Scientist: The target is a BolA family protein from Candidatus Bealeia paramacronuclearis.

Target sequence: MKKIHSKMPMREKIEKKLKTALDPQSLEVIDESHLHQGHSGSKSSGETHYFVRIGSAVFKNMNRIQQHRKVYEVLERELQSGVHALRIEVIAEA

Starting nanobody, numbered sequentially along the chain: QVQLQESGGGLVQPGGSLRLSCAASGLISRFNFMSWYRQAPGKERELVATTLRLDGFTQYADSVKGRFTISRDNAKNTVSLQMNSLKPEDTAVYYCNLLELVGGKWYDYWGQGTQVTVSS

Predicted complex (target, then binder):
């Protein structure tokens, strides 16, 4: 397997990390960067604003703030390195 | 070290309105969560409203939904709470709270609080 400046899209990085850490039954990761073009501090590449829709047993007995904190903890490195904003919808696990 | 200062509290009659404001000594754009809490005498501090850095997301305590609105203004570096249709039960000290994630840990910053009194 050849690994050359692996340019895994940020969306895929986020998806992989959430799958590994939270074992979700339902996961959707959407790049919303196009909705924020021209805002102060934007970088040239996009990949700065994401929406995550996620359902996971990990969120059982967590309130919404605790759920958001948990996702932010998993993605801290991405939030520090290129992701400027993260919008989260937690889906109830049936 | 970030310092927070709330303002806009006071005495108001039931049905009245107040707008609270929270000024920060550092840029509010660096924080992941911006919230208002309140604490009535003899009670535990409770969450009133939260907003994230992302546009459009807010969360409110059930007791204030439809009456209170949290907002932020990055240009003015403030977080605000518009409180309408105030009730005596809203009487409390209101605190601004900002959260930052650093190295896997959450750090809270709190203001000194501003008193809101709703009485006939």
């Amino acid at each position: 397997m050849k690994k050359i400046h692996s340019k895994m899209p940020m969306r895929e990085k986020i998806e992989k990390k959430l799958k590994t850490a939270l074992d979700p039954q339902s996961l959707e990761v959407i790049d919303e960067s196009h909705l924020h073009q021209g805002h102060s501090g934007s970088k040239s590449s996009g990949e700065t604003h994401y929406f995550v829709r996620i359902g996971s047993a990990v969120f059982k007995n967590m309130n919404r703030i605790q759920q958001h904190r948990k996702v932010y903890e998993v993605l801290e490195r991405e939030l520090q390195s290129g992701v400027h904003a993260l919008r989260i919808e937690v889906i109830a696990e049936a | 070290q970030v310092q927070l200062q709330e303002s806009g509290g006071g005495l108001v009659q039931p049905g009245g309105s107040l707008r609270l404001s929270c000024a920060a000594s550092g840029l509010i754009s660096r924080f992941n969560f911006m919230s208002w809490y309140r604490q009535a005498p003899g009670k535990e501090r409770e969450l009133v409203a939260t907003t994230l850095r992302l546009d459009g997301f807010t969360q409110y305590a059930d007791s204030v939904k439809g009456r209170f609105t949290i907002s932020r203004d990055n240009a003015k570096n403030t977080v605000s709470l518009q409180m309408n249709s105030l009730k005596p039960e809203d009487t409390a000290v209101y605190y601004c709270n900002l959260l930052e994630l650093v190295g896997g840990k959450w750090y809270d910053y709190w203001g000194q609080g501003t008193q809101v009194t709703v009485s006939s």

Colleague: All structures and binding effects here are computed, not measured.

Scientist: The first step gives the binder leucine in place of Phe33, phenylalanine in place of Leu99 and alanine in place of Gly103. What happens?

Colleague: The variant is predicted to bind worse, so the starting design remains the current lead. The first mutation is in CDR1 and the others are in CDR3. Neither design can be placed reliably on the target, so contacts offer no explanation.

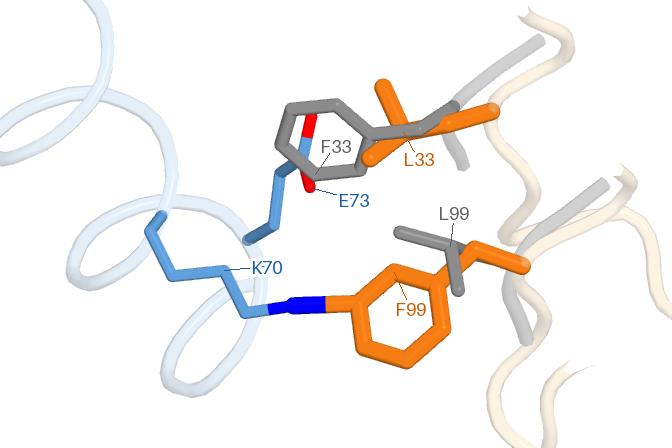
Leucine in place of Phe33 and phenylalanine in place of Leu99 near target Lys70 and Glu73, with the old binder laid onto the new pose (old side chains gray, new ones orange, target residues blue). Only one of the repeated predictions is pictured each time, with dashes for its possible hydrogen bonds; the text counts only contacts that most of the models share.

Scientist: What about serine in place of Asp55 and aspartate in place of Gly56, in CDR2?

Colleague: That pair is expected to enhance affinity greatly, and it gives us a new lead. The binder now has a well-defined position, although its Ser55 only grazes target Leu86 and its Asp56 makes no lasting contact. Shifting the negative charge or replacing a flexible glycine may help the loop fit, but their effects can't be separated.

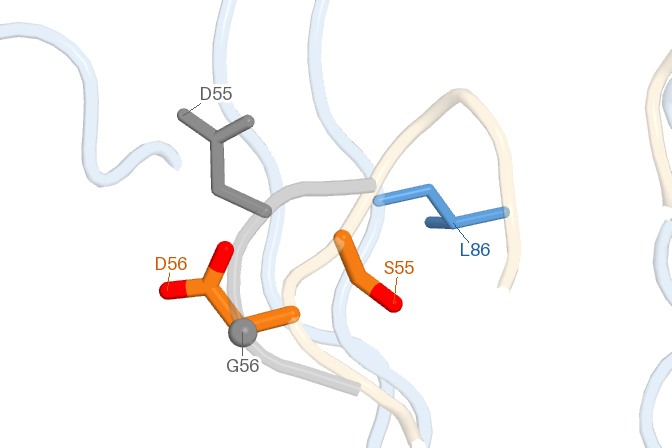
Serine in place of Asp55 and aspartate in place of Gly56 near target Leu86, with the old binder laid onto the new pose.

Scientist: And valine in place of Leu54 in CDR2, with glutamate in place of Leu101 in CDR3?

Colleague: This is predicted to weaken binding sharply, and neither is kept. In the current lead, Leu54 rests against target Tyr72, Leu79, Ala85 and Leu86, with a backbone-to-backbone hydrogen bond to Leu86. Binder Leu101 lies against target Tyr72, Glu73 and Glu76. The variant has no dependable pose. A glutamate beside two target glutamates may be repelled, though the shorter valine could also contribute.

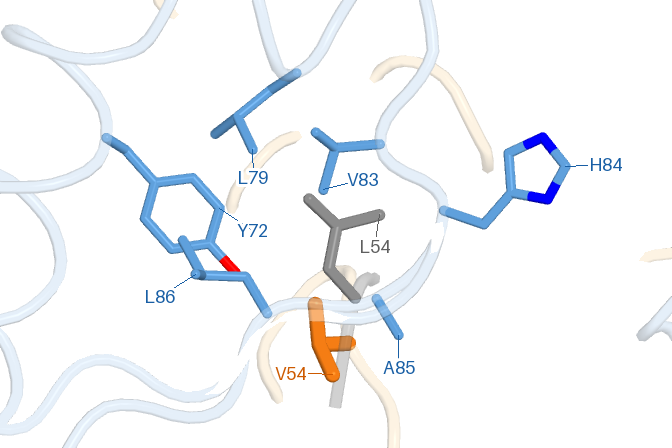
Valine in place of Leu54 near target Tyr72, Leu79, Ala85 and Leu86, with the variant laid onto the earlier pose.

Scientist: How does serine in place of Gly104 in CDR3 fare?

Colleague: It is expected to reduce affinity, so glycine stays. Serine retains the backbone hydrogen bond to target Glu76 and adds another bond to it, so the contacts don't explain the loss. The loop may need a backbone shape that glycine adopts more easily.

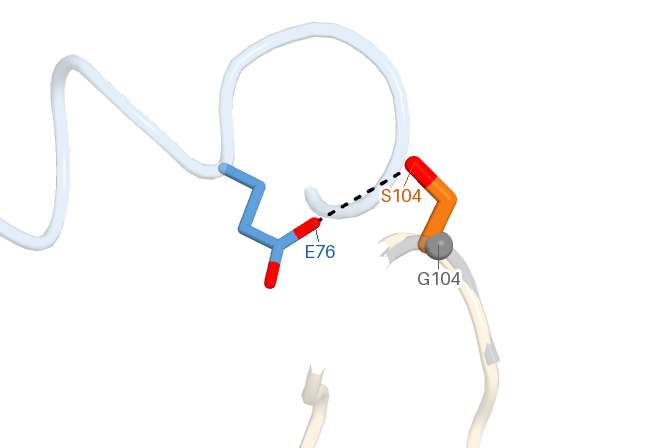
Serine in place of Gly104 beside target Glu76.

Scientist: Suppose CDR2 has isoleucine in place of both Leu52 and Leu54?

Colleague: That design is expected to be a weaker binder and is set aside. Position 52 adds target Tyr72 to its contact with His68. Position 54 keeps Tyr72 and its backbone bond, but trades packing against target Leu79, Ala85 and Leu86 for His84. Binder Ser55 and Asp56 gain contacts, while Asn32 and Phe33 lose target Tyr72. Isoleucine branches nearer the backbone, which may shift how the loops sit.

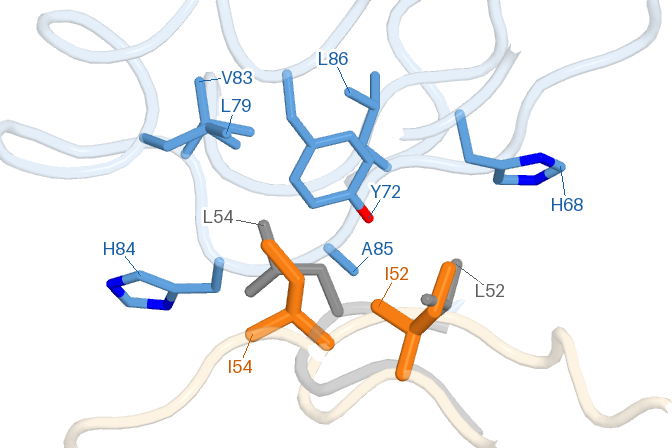
Isoleucine in place of Leu52 and Leu54 near target His68, Tyr72, His84 and Leu86.

Scientist: The next step puts asparagine in place of Phe31, tryptophan in place of Leu54 and lysine in place of Val102, one in each CDR. What follows?

Colleague: It is predicted to bind better and becomes the current lead. Binder Phe31 has no stable contact, whereas Asn31 meets target Tyr72 and Leu79. Trp54 packs against target His84 and preserves the backbone bond to Leu86. Lys102, like valine, only brushes target Glu76. Binder Arg30 gains packing and hydrogen bonds with target His84, although Asn32 and Phe33 lose some packing. This step alone can't assign credit to any one mutation.

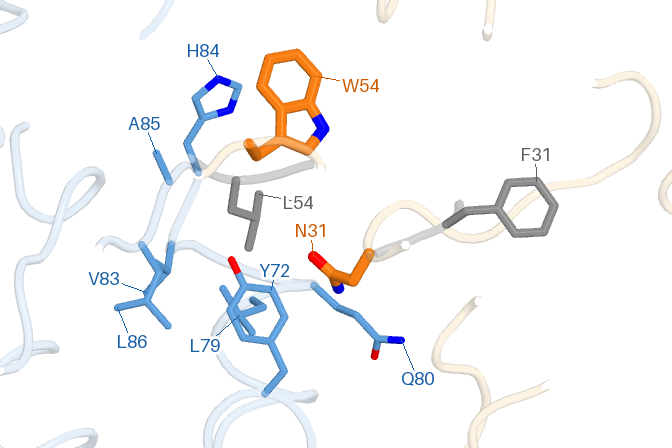
Tryptophan in place of Leu54 and asparagine in place of Phe31 near target Tyr72, Leu79, His84 and Leu86.

Scientist: What if the binder goes back to valine in place of Lys102?

Colleague: The reversal is predicted to strengthen binding, and it is carried forward. Either residue hardly reaches target Glu76, so lysine's charge seems to buy little. Elsewhere, binder Arg30 gains a hydrogen bond to the backbone of target Leu79, and the backbone of binder Arg53 gains one to target Tyr72. The previous gain therefore probably comes from position 31, position 54 or both.

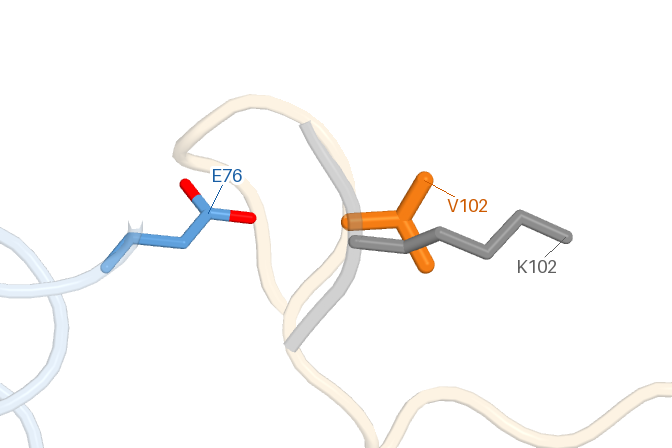
Valine in place of Lys102 beside target Glu76.

Scientist: How about glutamine in place of Asn31 and lysine in place of Gly104 in the binder?

Colleague: Together they are expected to reduce affinity, and the current lead stands. Gln31 touches target Leu79 as well as Tyr72, but binder positions 103 and 104 both lose their backbone hydrogen bonds to target Glu76, and Arg53 loses its bond to target Tyr72. Lysine merely skims target Glu73 and Glu76, so nearby opposite charge may be a poor substitute for those bonds.

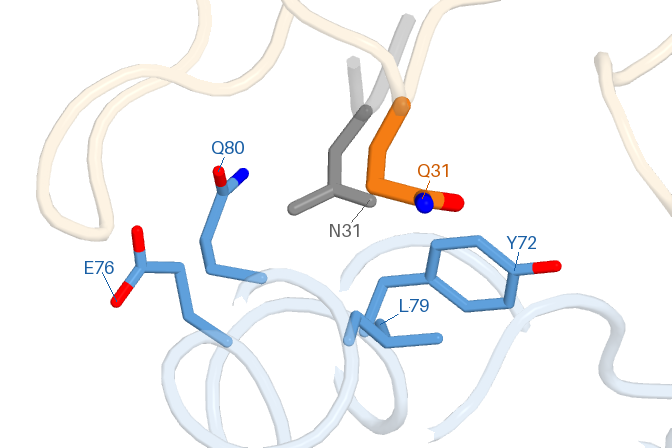
Glutamine in place of Asn31 near target Tyr72, Glu76, Leu79 and Gln80.

Scientist: What does phenylalanine in place of Leu101 do in CDR3?

Colleague: The variant is predicted to bind far worse, so leucine stays. Leucine fits against target Tyr72, Glu73 and Glu76, whereas phenylalanine leaves the binder without a reliable placement. Glutamates offer nonpolar stems for packing, but this spot may not accommodate a rigid ring.

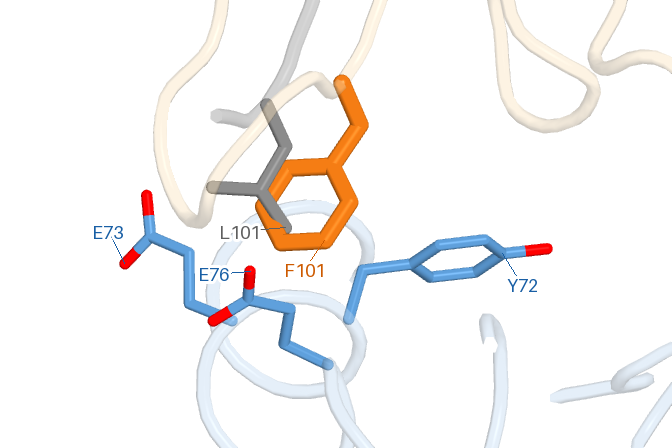
Phenylalanine in place of Leu101 beside target Tyr72, Glu73 and Glu76.

Scientist: And arginine in place of Asn31 in CDR1?

Colleague: That is expected to be a much weaker binder, and it is dropped. Asn31 sits against target Tyr72, and with arginine no convincing pose emerges. A long, charged side chain may be hard to fit where a compact amide sits.

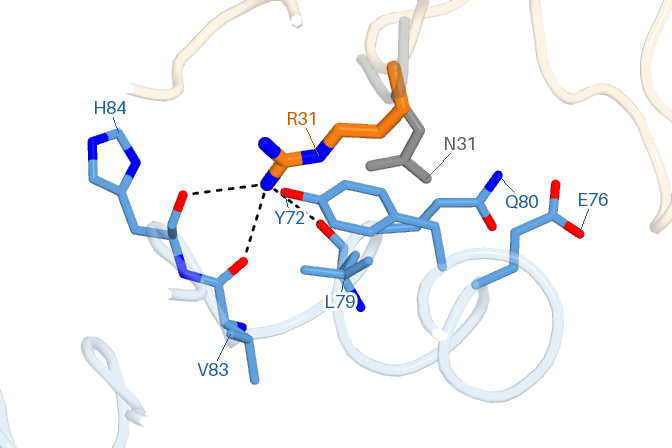
Arginine in place of Asn31 near target Tyr72, Glu76, Leu79 and His84.

Scientist: What about leucine in place of the binder's Phe33, this time alone?

Colleague: It is predicted to weaken binding greatly, so phenylalanine is retained. The ring lies against Ile65 and Arg69 on a target helix, and without it the binder's position becomes uncertain. Leucine is also hydrophobic, but probably lacks the broad face to span both residues.

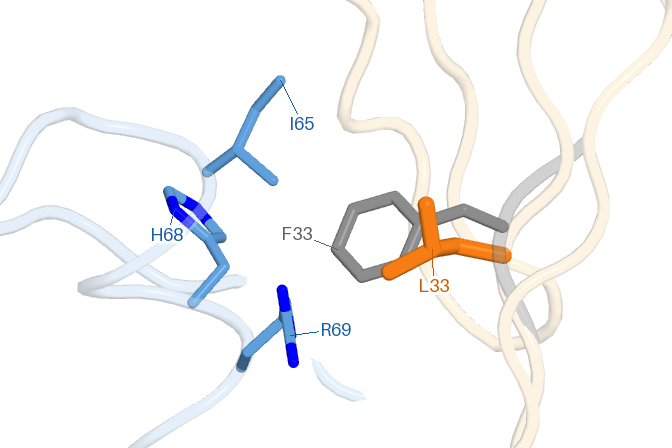
Leucine in place of Phe33 near target Ile65, His68 and Arg69.

Scientist: And proline in place of Leu99 in CDR3?

Colleague: That mutation is expected to reduce affinity substantially and isn't kept. Leucine packs against target Arg69, which proline scarcely reaches. Binder Phe33 gains target His68, but binder Arg30, Arg53 and Trp54 lose hydrogen bonds to target His84, Tyr72 and Leu86, respectively. Proline's constrained backbone may disturb the fit well beyond its own position.

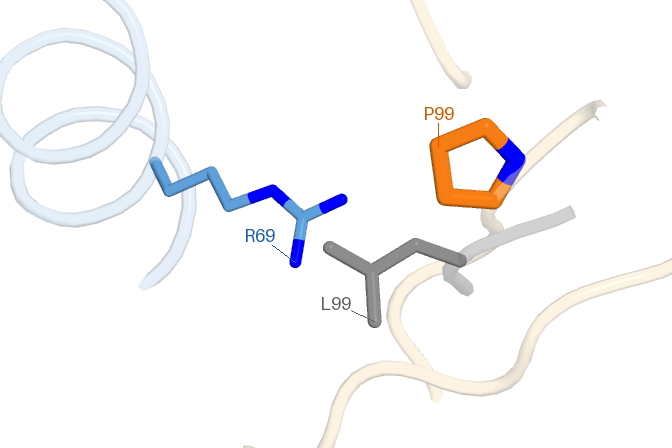
Proline in place of Leu99 beside target Arg69.

Scientist: What happens with glycine in place of Trp54 in CDR2?

Colleague: This design is expected to be a stronger binder and takes over as the current lead. The backbone bond to target Leu86 survives, but tryptophan's packing against target His84 goes. So do binder Arg30's bond to the His84 backbone and binder Asp56's salt bridge with target Arg87. Those losses don't explain a gain. Perhaps glycine lets the loop meet the target strand with less strain.

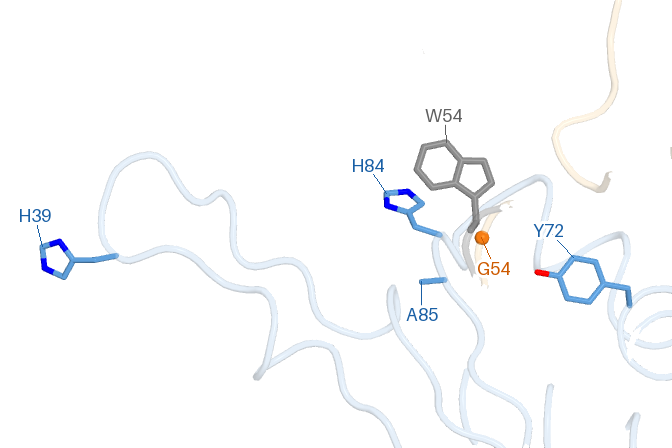
Glycine in place of Trp54 near target His39, Tyr72, His84 and Ala85.

Scientist: How does the binder do with tyrosine in place of Phe57 and alanine in place of Leu99?

Colleague: It is predicted to bind worse, so both are discarded. In CDR2, Tyr57 keeps the packing against target Arg64, Ile65 and His68 and adds a hydrogen bond to the Ile65 backbone. Ala99 nearly loses target Arg69, although binder Trp106 gains a hydrogen bond and Asp108 a salt bridge there. Binder Leu47 replaces Gln59 against target Ile65. Losing leucine's packing may outweigh the additions, but neither mutation is isolated.

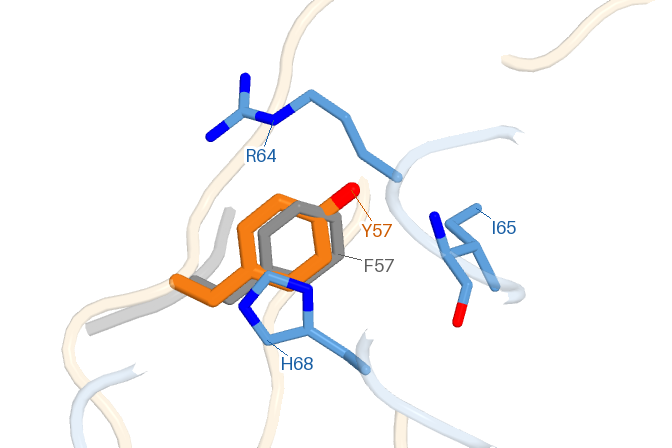
Tyrosine in place of Phe57 near target Arg64, Ile65 and His68.

Scientist: Suppose the binder takes alanine in place of Gly54, asparagine in place of Ser55 and phenylalanine in place of Leu101?

Colleague: The combination is predicted to weaken binding severely, and the current lead is unchanged. Gly54 and Ser55 both hydrogen-bond to the backbone of target Leu86, while the variant has no trustworthy pose. Phenylalanine at 101 has a similar effect alone and could account for this, so we learn little about the other two.

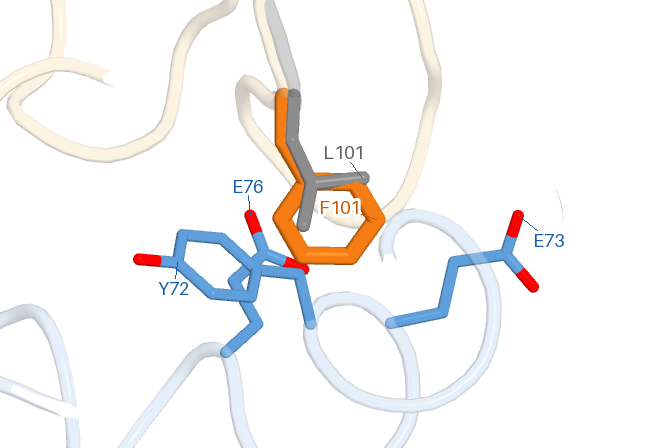
Phenylalanine in place of Leu101 near target Tyr72, Glu73 and Glu76, with the variant laid onto the earlier pose.

Scientist: What about valine in place of the binder's Leu101?

Colleague: Valine is expected to reduce affinity greatly and is not adopted. It reaches target Glu76 but no longer Tyr72 or Glu73, and binder Trp106 loses its packing and hydrogen bond with Glu73. Valine appears too short to fill the space.

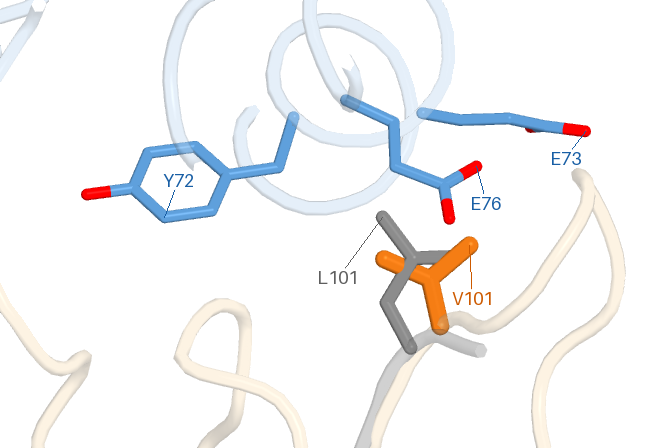
Valine in place of Leu101 beside target Tyr72, Glu73 and Glu76.

Scientist: And tyrosine in place of that same Leu101?

Colleague: It is predicted to bind much worse, so leucine remains. The packing against target Tyr72, Glu73 and Glu76 gives way to an uncertain pose. A hydroxyl could in principle bond to a glutamate, but the ring's shape may be the obstacle, as with phenylalanine.

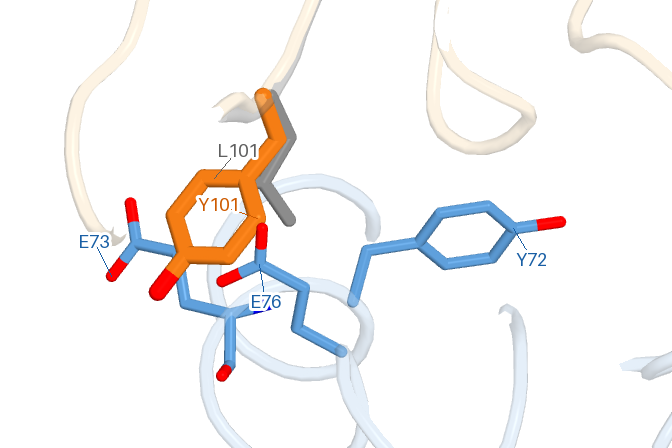
Tyrosine in place of Leu101 near target Tyr72, Glu73 and Glu76, with the variant laid onto the earlier pose.

Scientist: What comes of threonine in place of Ser29, isoleucine in place of Gly54 and arginine in place of Gly103, across the three CDRs?

Colleague: The result is expected to be a far weaker binder, and none is carried forward. Position 29 still only grazes target Gln80, and 103 keeps its backbone bond to target Glu76. Ile54 adds packing against target Tyr72, Leu79 and His84, but binder Arg53 and Leu101 both lose their contacts with Tyr72. Isoleucine may crowd them away, though the other mutations could share the blame.

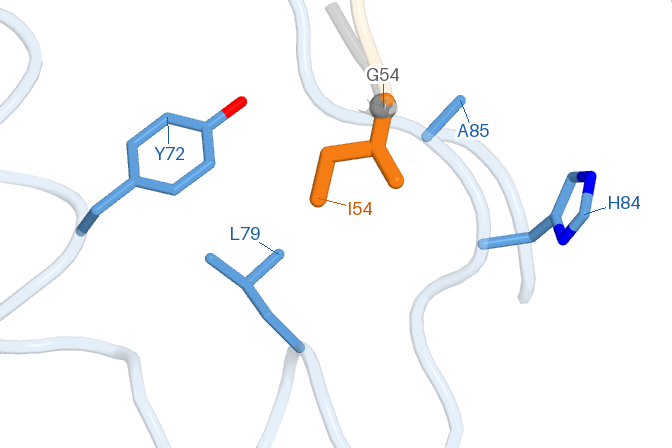
Isoleucine in place of Gly54 near target Tyr72, Leu79, His84 and Ala85.

Scientist: Which design is best overall?

Colleague: The one with asparagine in place of Phe31, glycine in place of Leu54, serine in place of Asp55 and aspartate in place of Gly56. It is predicted to bind far better than the start, with a confidently modelled interface.

Its sequence is: QVQLQESGGGLVQPGGSLRLSCAASGLISRNNFMSWYRQAPGKERELVATTLRGSDFTQYADSVKGRFTISRDNAKNTVSLQMNSLKPEDTAVYYCNLLELVGGKWYDYWGQGTQVTVSS

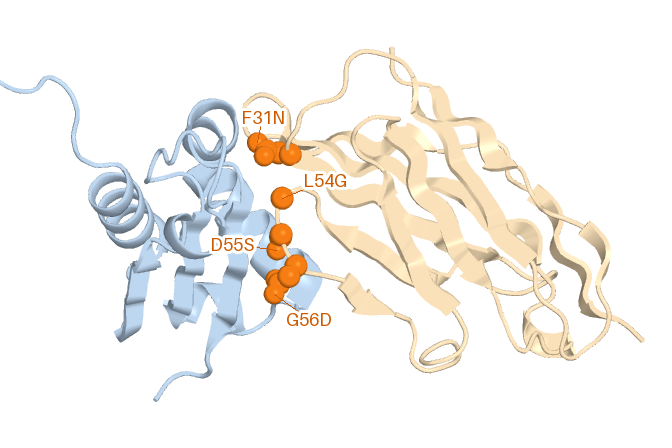
The whole final complex, with the target pale blue, the binder pale orange and side chains that differ from the start as orange spheres.

Scientist: So what does this target want from a binder?

Colleague: The predictions favor closely fitted hydrophobic side chains against its helical surface. Binder Phe33 covers target Ile65 and Arg69, binder Leu99 meets Arg69, and binder Leu101 fits against Tyr72, Glu73 and Glu76. The binder's Leu52, Phe57 and Trp106 extend that patch, with a compact Asn31 beside target Tyr72.

They also favor hydrogen bonds involving the backbone: binder Gly54 and Ser55 with target Leu86, binder Gly103 and Gly104 with target Glu76, and binder Arg30 and Arg53 with target Leu79 and Tyr72, respectively. Glycine is preferred over tryptophan at binder position 54 and over serine at 104, and Ser55 and Asp56 are favored as a pair.

In the binder, the predictions argue against an aromatic or shorter residue at 101, leucine at 33, proline at 99 and arginine at 31. Adding positive charge near the target's glutamates shows no predicted benefit, and extra contacts tend not to pay when existing packing or backbone bonds are lost.